Fitting a nanobody to the loops of a Bacillota cupin

A site built largely from loops poses a mixed chemical problem: a binder has to cover scattered hydrophobic side chains while satisfying the polar groups between them. Here the target was a cupin from Bacillota, and the binder was a nanobody. All structures were predicted, and every binding outcome was computed from them rather than measured.

Target sequence: MKKFVFKDYFHEPEGKISKRMLSKSDNVIAFVLNIAKGEILPGHTHLTSTLFLQVMEGNAKVITDGNETSLQVGELMQVEGPESLQVINCGEEVLRLFVTISPMGSEAFATDANV

Starting nanobody: EVQLVESGGGLVKPGGSLRLSCAASGFTSSIDVMAWFRQAPGKEREFVSAIYRDGSTYYADSVKGRFTISRDNAKNSLYLQMNSLRAEDTAVYYCAAEKSTVFGGEPLYWGQGTLVTVSS

This is the structural model for those sequences.
């Protein structure tokens, strides 16, 4: 059993986006994305996986296969692997997202990043 | 310049077997994941199976135990052995490939498809 505190993974992006891994395993990965004001997580897919996306702080506009929706604190999205996923920080602060992906898919998906 | 070419489709009786092949060419970097999708008439395209460069495999629940995916990394070739075929397996089967990044897969490439018909 492991306990996490989300704020330990809230990072001020040095560039556009910071990705901080909480957990990595073949069955599931979990991480926080920190997206700077005005920045965009580009469209991408996770062919073999189901993704859950939750806003912890800030305001998101989420685009899946060209369909736009808002996502705010207290709401959760499920995204299927072949769907293209794009996330826009449409708020005034850093957007903090909690993401799980199951199964892991590529090890590239389970890597810390600063973009 | 990137091409994926499927082959091996055809007509088969229920309970029969087929082996699909996909040849990839024109790639300038290593393909991280290759996959099979299928689309029956009037339905959405659905995931069938995928294999990563390290050999890790994934299957849709509807095909587990009946289908086996494999790849030859030296040839950039993808295979799908389909056993115990059922009428619901009737579809156009598509080969797909993409490069994995820290955010996800980019870009996704598709073949033209090969028809599999399972009928008495």
């Amino acid at each position: 059993m492991k306990k996490f505190v989300f704020k330990d993974y809230f990072h001020e992006p040095e560039g556009k986006i910071s990705k901080r891994m909480l957990s990595k395993s073949d069955n599931v990965i979990a991480f926080v994305l920190n997206i700077a004001k005005g920045e965009i997580l580009p469209g991408h897919t996770h062919l073999t996986s189901t993704l859950f996306l939750q806003v912890m702080e800030g305001n998101a506009k989420v685009i899946t296969d060209g369909n736009e929706t808002s996502l705010q604190v207290g709401e959760l999205m499920q995204v299927e692997g072949p769907e293209s996923l794009q996330v826009i920080n449409c708020g005034e602060e850093v957007l903090r997202l909690f993401v799980t992906i199951s199964p892991m898919g590529s090890e590239a998906f389970a890597t810390d990043a600063n973009v | 310049e990137v091409q994926l070419v499927e082959s091996g489709g055809g007509l088969v009786k229920p309970g029969g077997s087929l082996r699909l092949s996909c040849a990839a060419s024109g790639f300038t970097s290593s393909i991280d994941v290759m996959a099979w999708f299928r689309q029956a008439p009037g339905k959405e395209r659905e995931f069938v199976s995928a294999i990563y460069r390290d050999g890790s495999t994934y299957y849709a629940d509807s095909v587990k135990g009946r289908f086996t995916i494999s790849r030859d990394n030296a040839k950039n070739s993808l295979y799908l052995q389909m056993n115990s075929l059922r009428a619901e397996d009737t579809a156009v089967y598509y080969c797909a490939a993409e490069k994995s990044t820290v955010f996800g897969g980019e870009p996704l490439y598709w073949g033209q498809g090969t028809l599999v018909t399972v009928s008495s």

Each round mutated the template, meaning the best design so far. Numbering is sequential along each chain, without an antibody scheme.

Round 1 made E98D and F103L in CDR3, the nanobody's third binding loop. Glu98 had hydrogen-bonded to target Thr45 and touched Leu47. Phe103 had rested against target Ile17, Leu41 and Val115, with backbone hydrogen bonds to His44 and His46. The pair was predicted to underperform the template by far. No reliable pose emerged, so the cause was uncertain, although both replacements had less reach.

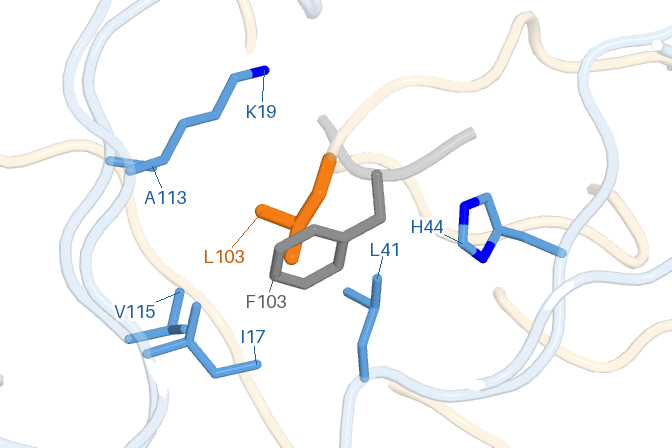
F103L near target Ile17, Leu41 and Val115, with the old side chain gray, the new one orange and target residues blue. Here and below, any dashes link polar atoms that lie close in one sampled model; some don't hold up in repeat predictions, and the text doesn't count them.

Round 2 combined V33L in CDR1 with S100L in CDR3. Val33 had touched target Leu47, and Ser100 target Phe109. Predicted affinity improved, and this became the template. Both leucines kept those partners, perhaps burying more hydrophobic surface. Binder Asp54 also no longer sat near the like-charged target Glu107.

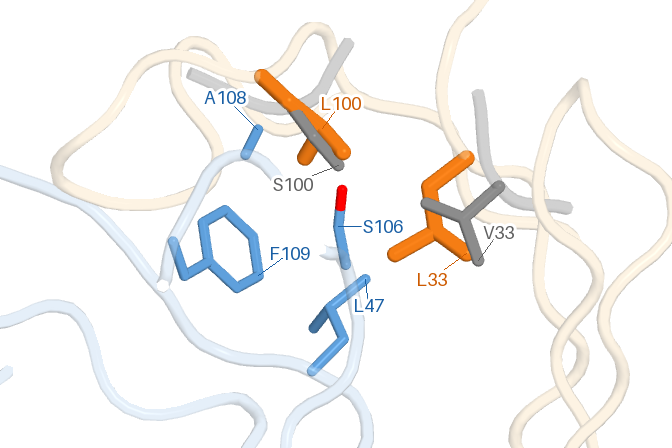
S100L and V33L with target Leu47 and Phe109.

Round 3 tried L100N and F103H. Leu100 had covered target Phe109, while Phe103 lay among target Ile17, Leu33, Leu41, His44 and Val115. On this target, the pair was a probable large impairment. The complex could not be modelled reliably; polar side chains plausibly suited these greasy surfaces poorly.

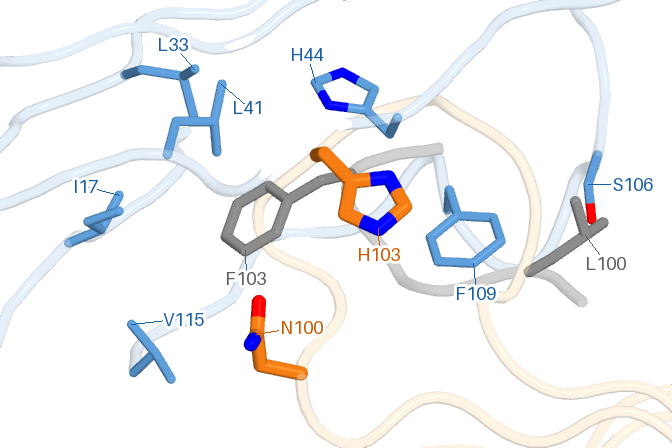
F103H and L100N with target Ile17, Leu41 and Phe109.

Round 4 paired A50V in CDR2 with V102W in CDR3. Ala50 had grazed target Thr48; Val102 had touched target Ala113 and made a backbone hydrogen bond to Lys19. As I read the prediction, this was roughly a non-event for binding, and the template stayed. Val50 met target Thr48 and Trp102 added packing against Ile17, Lys19 and Val115, but binder Tyr52 and Tyr58 lost contacts, possibly cancelling the benefit.

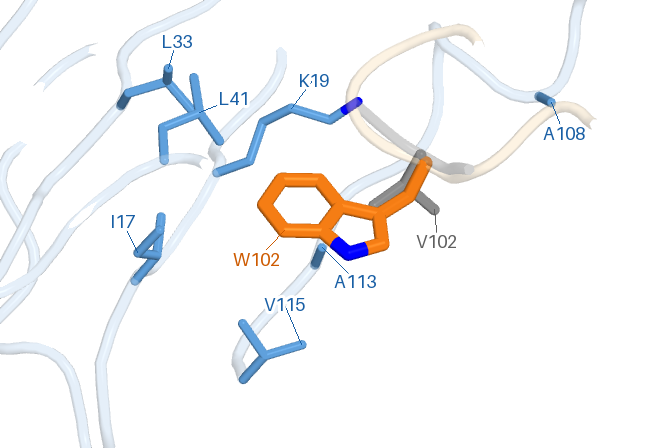
V102W with target Ile17, Lys19, Ala113 and Val115.

Round 5 introduced Y52M in CDR2 and G104F in CDR3. Tyr52 had hydrogen-bonded to target Thr48 and lain against Thr48, Gly105 and Ser106. Gly104 had skimmed target His44, Thr45, His46 and Phe109. Here predicted binding fell sharply, leaving no dependable pose. Losing the hydroxyl or crowding the glycine's space could each have contributed.

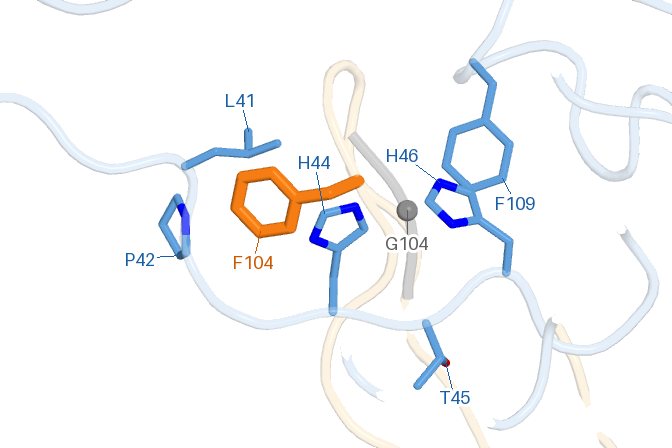
G104F with target His44, Thr45, His46 and Phe109.

Round 6 made E98Q and E106H in CDR3. Glu98 had engaged target Thr45 and Leu47, and Glu106 had leaned on target His44. The pair outperformed the template in the prediction and replaced it. Gln98 kept the hydrogen bond and packing, whereas His106 only brushed target Gly43. With no contact gained, the benefit may have come from having less negative charge to strip of water.

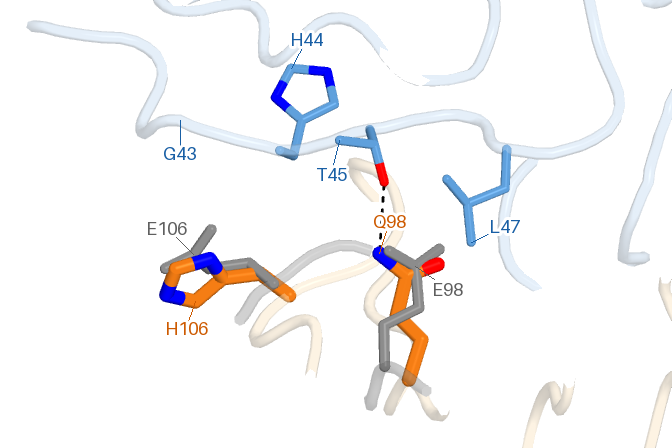
E98Q and E106H with target Gly43, His44, Thr45 and Leu47.

Round 7 combined Y52R with L108I in CDR3. Tyr52 had held target Thr48, Gly105 and Ser106, while Leu108 scarcely reached target Leu47. Computed affinity was badly compromised, and no trustworthy pose remained. Arginine was the likelier culprit, since it put a flexible, charged chain in place of a flat ring.

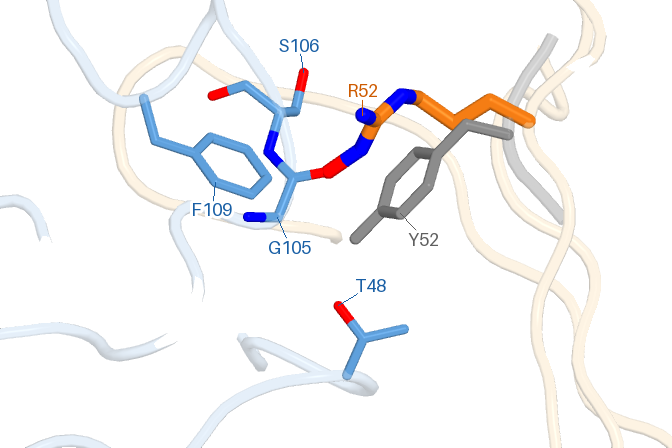
Y52R with target Thr48, Gly105 and Ser106.

Round 8 joined Y52R and F103L, changing the ring beside target Thr48 and the ring among target Ile17, Leu33, Leu41 and Val115. The model indicated a probable severe impairment. It offered no firm pose, perhaps because two separate anchors had been disturbed together.

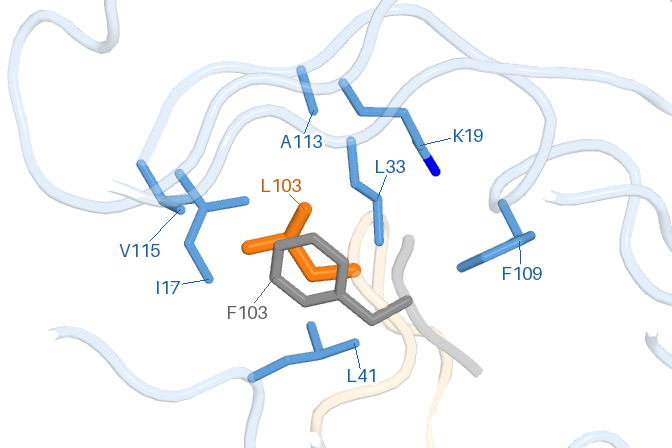
F103L with target Ile17, Leu33, Leu41 and Val115.

Round 9 tested F103M and G105D in CDR3. Phe103 had occupied that same hydrophobic patch, and binder Gly105 had hydrogen-bonded to target Thr45, backbone to backbone. I read the result as a large loss for predicted binding. Placement was unreliable, but methionine lacked the ring's shape, and aspartate may have hindered the close approach of the backbones.

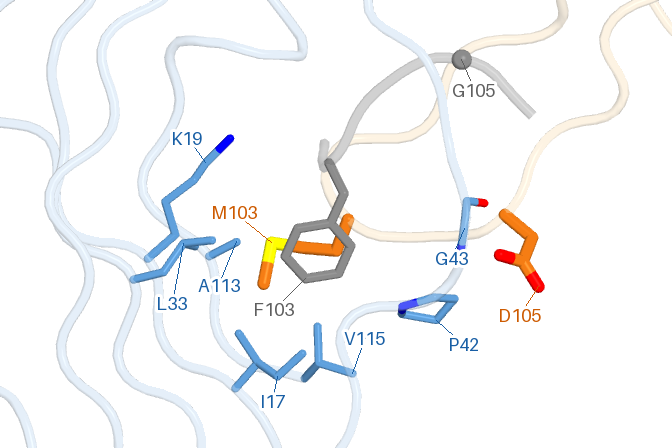
F103M and G105D with target Ile17, Pro42, Gly43 and Val115.

Round 10 paired Y58I in CDR2 with F103L. Tyr58 had spanned target Thr48 and Pro103, and Phe103 had filled the patch around target Leu41. Here the mutations lowered predicted binding. Ile58 lost target Pro103; Leu103 kept Leu41 and Val115 but lost Ile17, Leu33 and the backbone bond to His46. Both side chains seemed too short. Because F103L allowed a pose this time, its partners in rounds 1 and 8 probably added to the damage there.

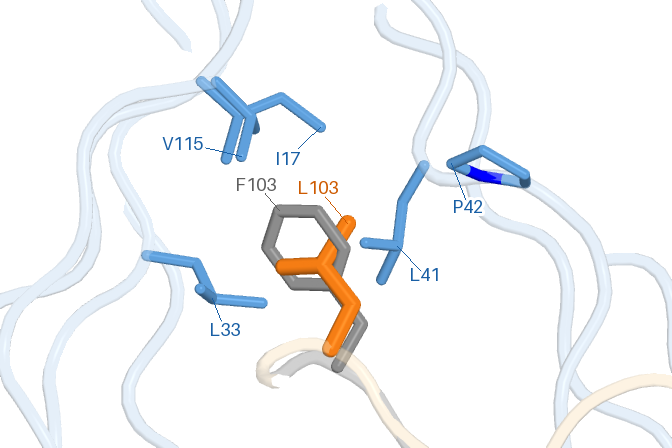
F103L with target Ile17, Leu33, Leu41, Pro42 and Val115.

Round 11 made A50I and G104R. Ala50 had lightly touched target Thr48, and Gly104 the target loop around Thr45. This variant was computed to fall far below the template. No credible pose was available to explain it, though both mutations put bulk where space may have been scarce.

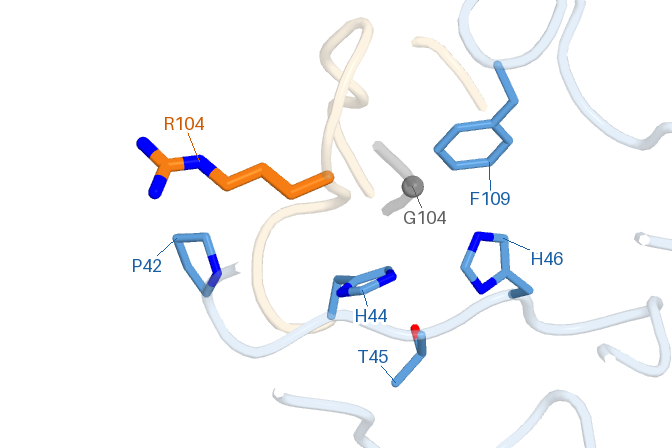
G104R with target His44, Thr45, His46 and Phe109.

Round 12 introduced V102F and H106Q. Val102 had contacted target Lys19, Thr111 and Ala113, and His106 had grazed target Gly43. Expected affinity improved, and both mutations entered the template. Phe102 kept the backbone bond to target Lys19 and lay across Lys19, Ala113 and Val115, while Gln106 had no steady partner. Neighbouring Phe103 traded target Ile17 and Val115 for Pro42 and His44. The new ring plausibly covered the strand surface better, although its effect was not isolated.

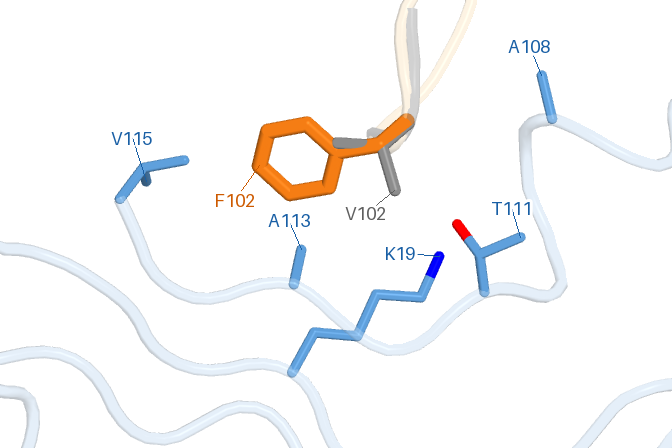
V102F with target Lys19, Ala113 and Val115.

Round 13 tried Q98H and T101D in CDR3. Gln98 had hydrogen-bonded to target Thr45, and Thr101 had skimmed target Ala108 and Phe109. For this target, the prediction was a probable major impairment. His98 lost the hydrogen bond, and Asp101 placed a charge at the edge of target Phe109. Either could have outweighed the packing regained elsewhere.

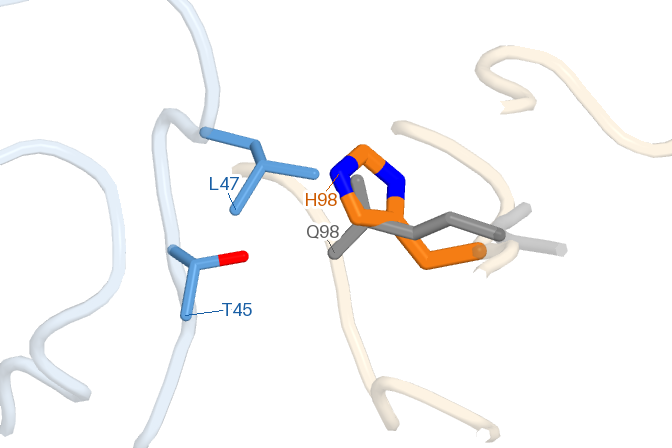
Q98H with target Thr45 and Leu47.

Round 14 combined Y58M and F102I. Tyr58 had rested on target Thr48 and Pro103, and Phe102 on target Lys19, Ala113 and Val115. The way I see it, this was a heavy loss for modelled binding. Met58 kept its partners, but Ile102 made only glancing contacts and lost the backbone bond, and binder Tyr52 shed some packing. The branched isoleucine may have seated the loop poorly.

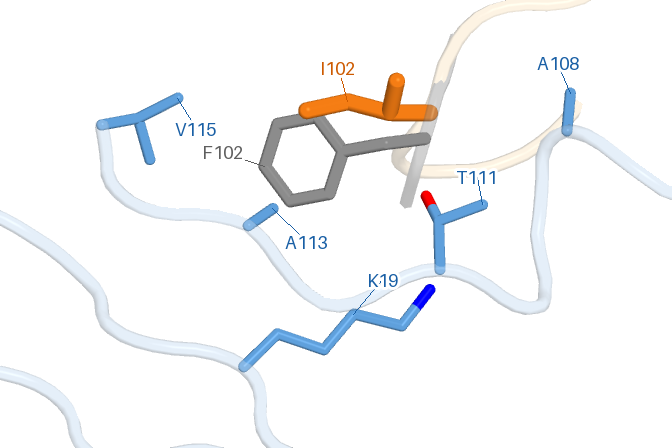
F102I with target Lys19, Ala113 and Val115.

Round 15 made L33F and F102G. Binder Leu33 had by then only brushed target Leu47 and Thr48, while Phe102 covered the strands around target Ala113. Here computed binding dropped. Phe33 pressed against both of its neighbours, and Gly102 kept the backbone bond to target Lys19 but none of the packing. That surviving bond may have softened the loss relative to isoleucine.

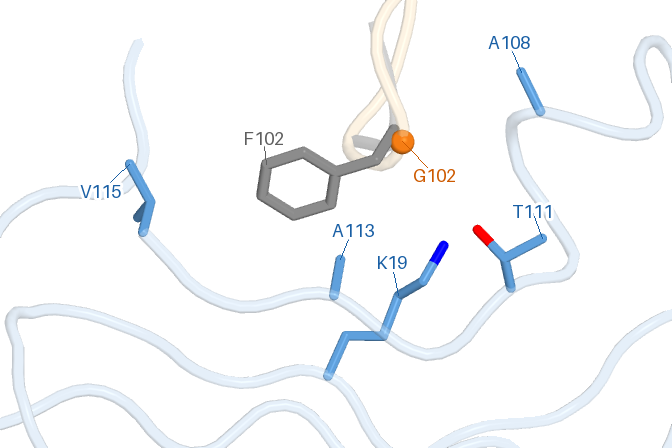
F102G with target Lys19, Ala113 and Val115.

Round 16 tested F102L and F103Y. Phe102 had lain on target Lys19, Ala113 and Val115, and Phe103 on target Leu41, Pro42 and His44. The pair was predicted to underperform the template. Tyr103 preserved the old ring's contacts, whereas Leu102 retained only its backbone bond. Lost packing at 102 was the simpler explanation, though the added hydroxyl could also have carried a cost.

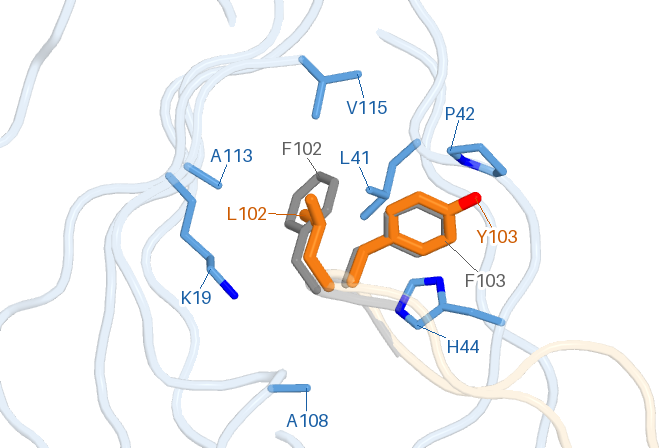
F103Y and F102L with target Lys19, Leu41, Pro42 and His44.

Round 17 paired L100T with G104L. Leu100 had covered target Phe109, and Gly104 had sat lightly against the target's Thr45 loop. Predicted affinity was severely compromised. Thr100 lost Phe109, and although Leu104 reached target Leu41, binder Phe102 came away from target Lys19 and Ala113. The extra bulk may have displaced the tip of CDR3.

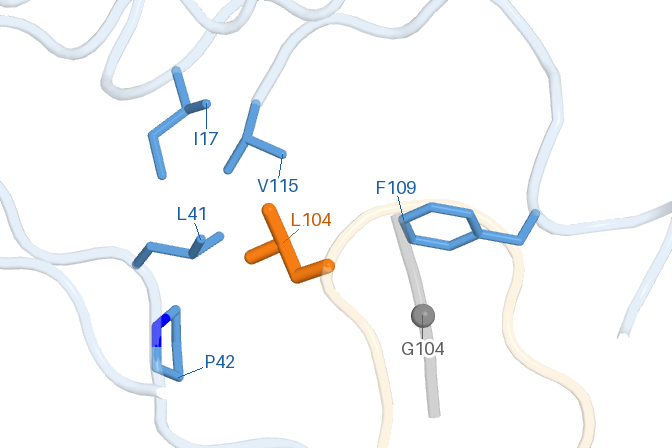
G104L with target Leu41, Pro42 and Phe109, the old binder laid onto the new pose.

Round 18 introduced Y52Q and G104N. Tyr52 had hydrogen-bonded to target Thr48, and Gly104 had bordered target His44 through His46. On the target, this was a probable large impairment, without a convincing pose. Glutamine presumably could not reproduce the ring's packing, and even asparagine may have been too large at 104.

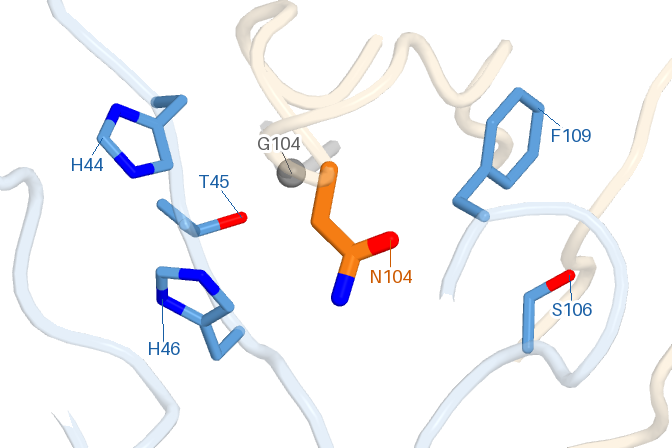
G104N with target His44, Thr45 and His46.

Round 19 made Y52L and F102L. Tyr52 had engaged target Thr48, Gly105 and Ser106, and Phe102 target Lys19, Ala113 and Val115. To my eye, the prediction showed a large loss for binding. Leu52 merely grazed target Gly105, while Leu102 kept Ala113 and its backbone bond. Since the other F102L variant had suffered less, losing the tyrosine's packing and hydrogen bond probably mattered considerably.

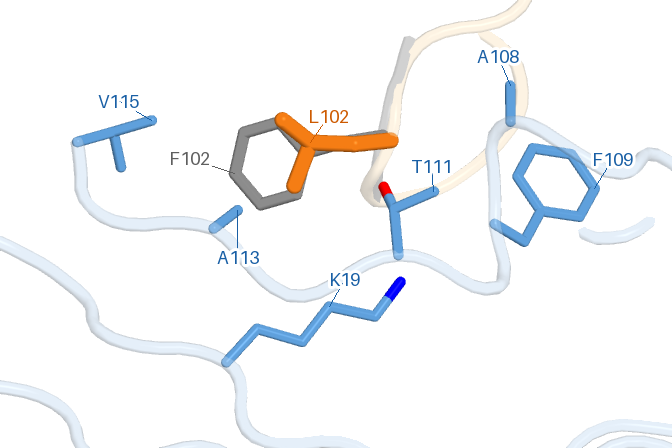
F102L with target Lys19, Ala113 and Val115.

The best design overall came from round 12. It differed from the start by V33L, E98Q, S100L, V102F and E106Q, and was predicted to bind far better, with a confidently modelled interface.

Final nanobody: EVQLVESGGGLVKPGGSLRLSCAASGFTSSIDLMAWFRQAPGKEREFVSAIYRDGSTYYADSVKGRFTISRDNAKNSLYLQMNSLRAEDTAVYYCAAQKLTFFGGQPLYWGQGTLVTVSS

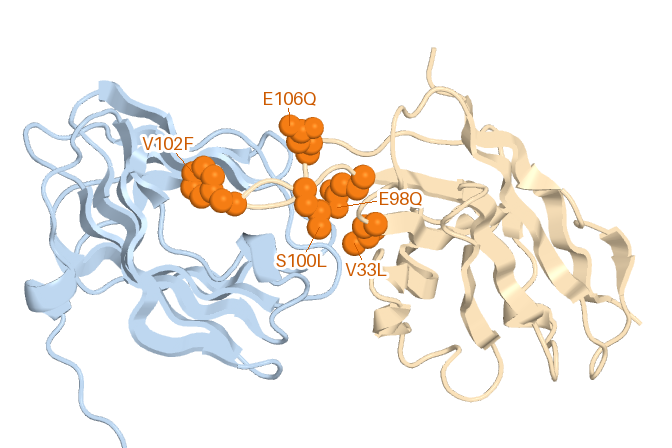
The whole final complex, with the target pale blue, the binder pale orange and side chains that differ from the start as orange spheres.

The predictions favored a hydrophobic CDR3 tip held by backbone hydrogen bonds. Binder Leu100 covered target Phe109, Phe102 lay across target Lys19, Ala113 and Val115, and Phe103 met target Leu41, Pro42 and His44. Neutral Gln98 and the backbone of binder Gly105 both bonded to target Thr45. Alongside them, binder Tyr52 and Tyr58 gathered around target Thr48, and framework Phe37 and Phe47, which were never varied, covered target Leu47.

Because mutations came in pairs, preferences at single positions remained inferences. The models favored keeping tyrosine at binder positions 52 and 58, glutamine at 98, leucine at 100, phenylalanine at 102 and 103, and glycine at 104 and 105. They argued against replacing those rings with aliphatic or polar side chains, putting polar groups against target Phe109, or adding bulk where the nanobody's backbone ran close to the target's loop.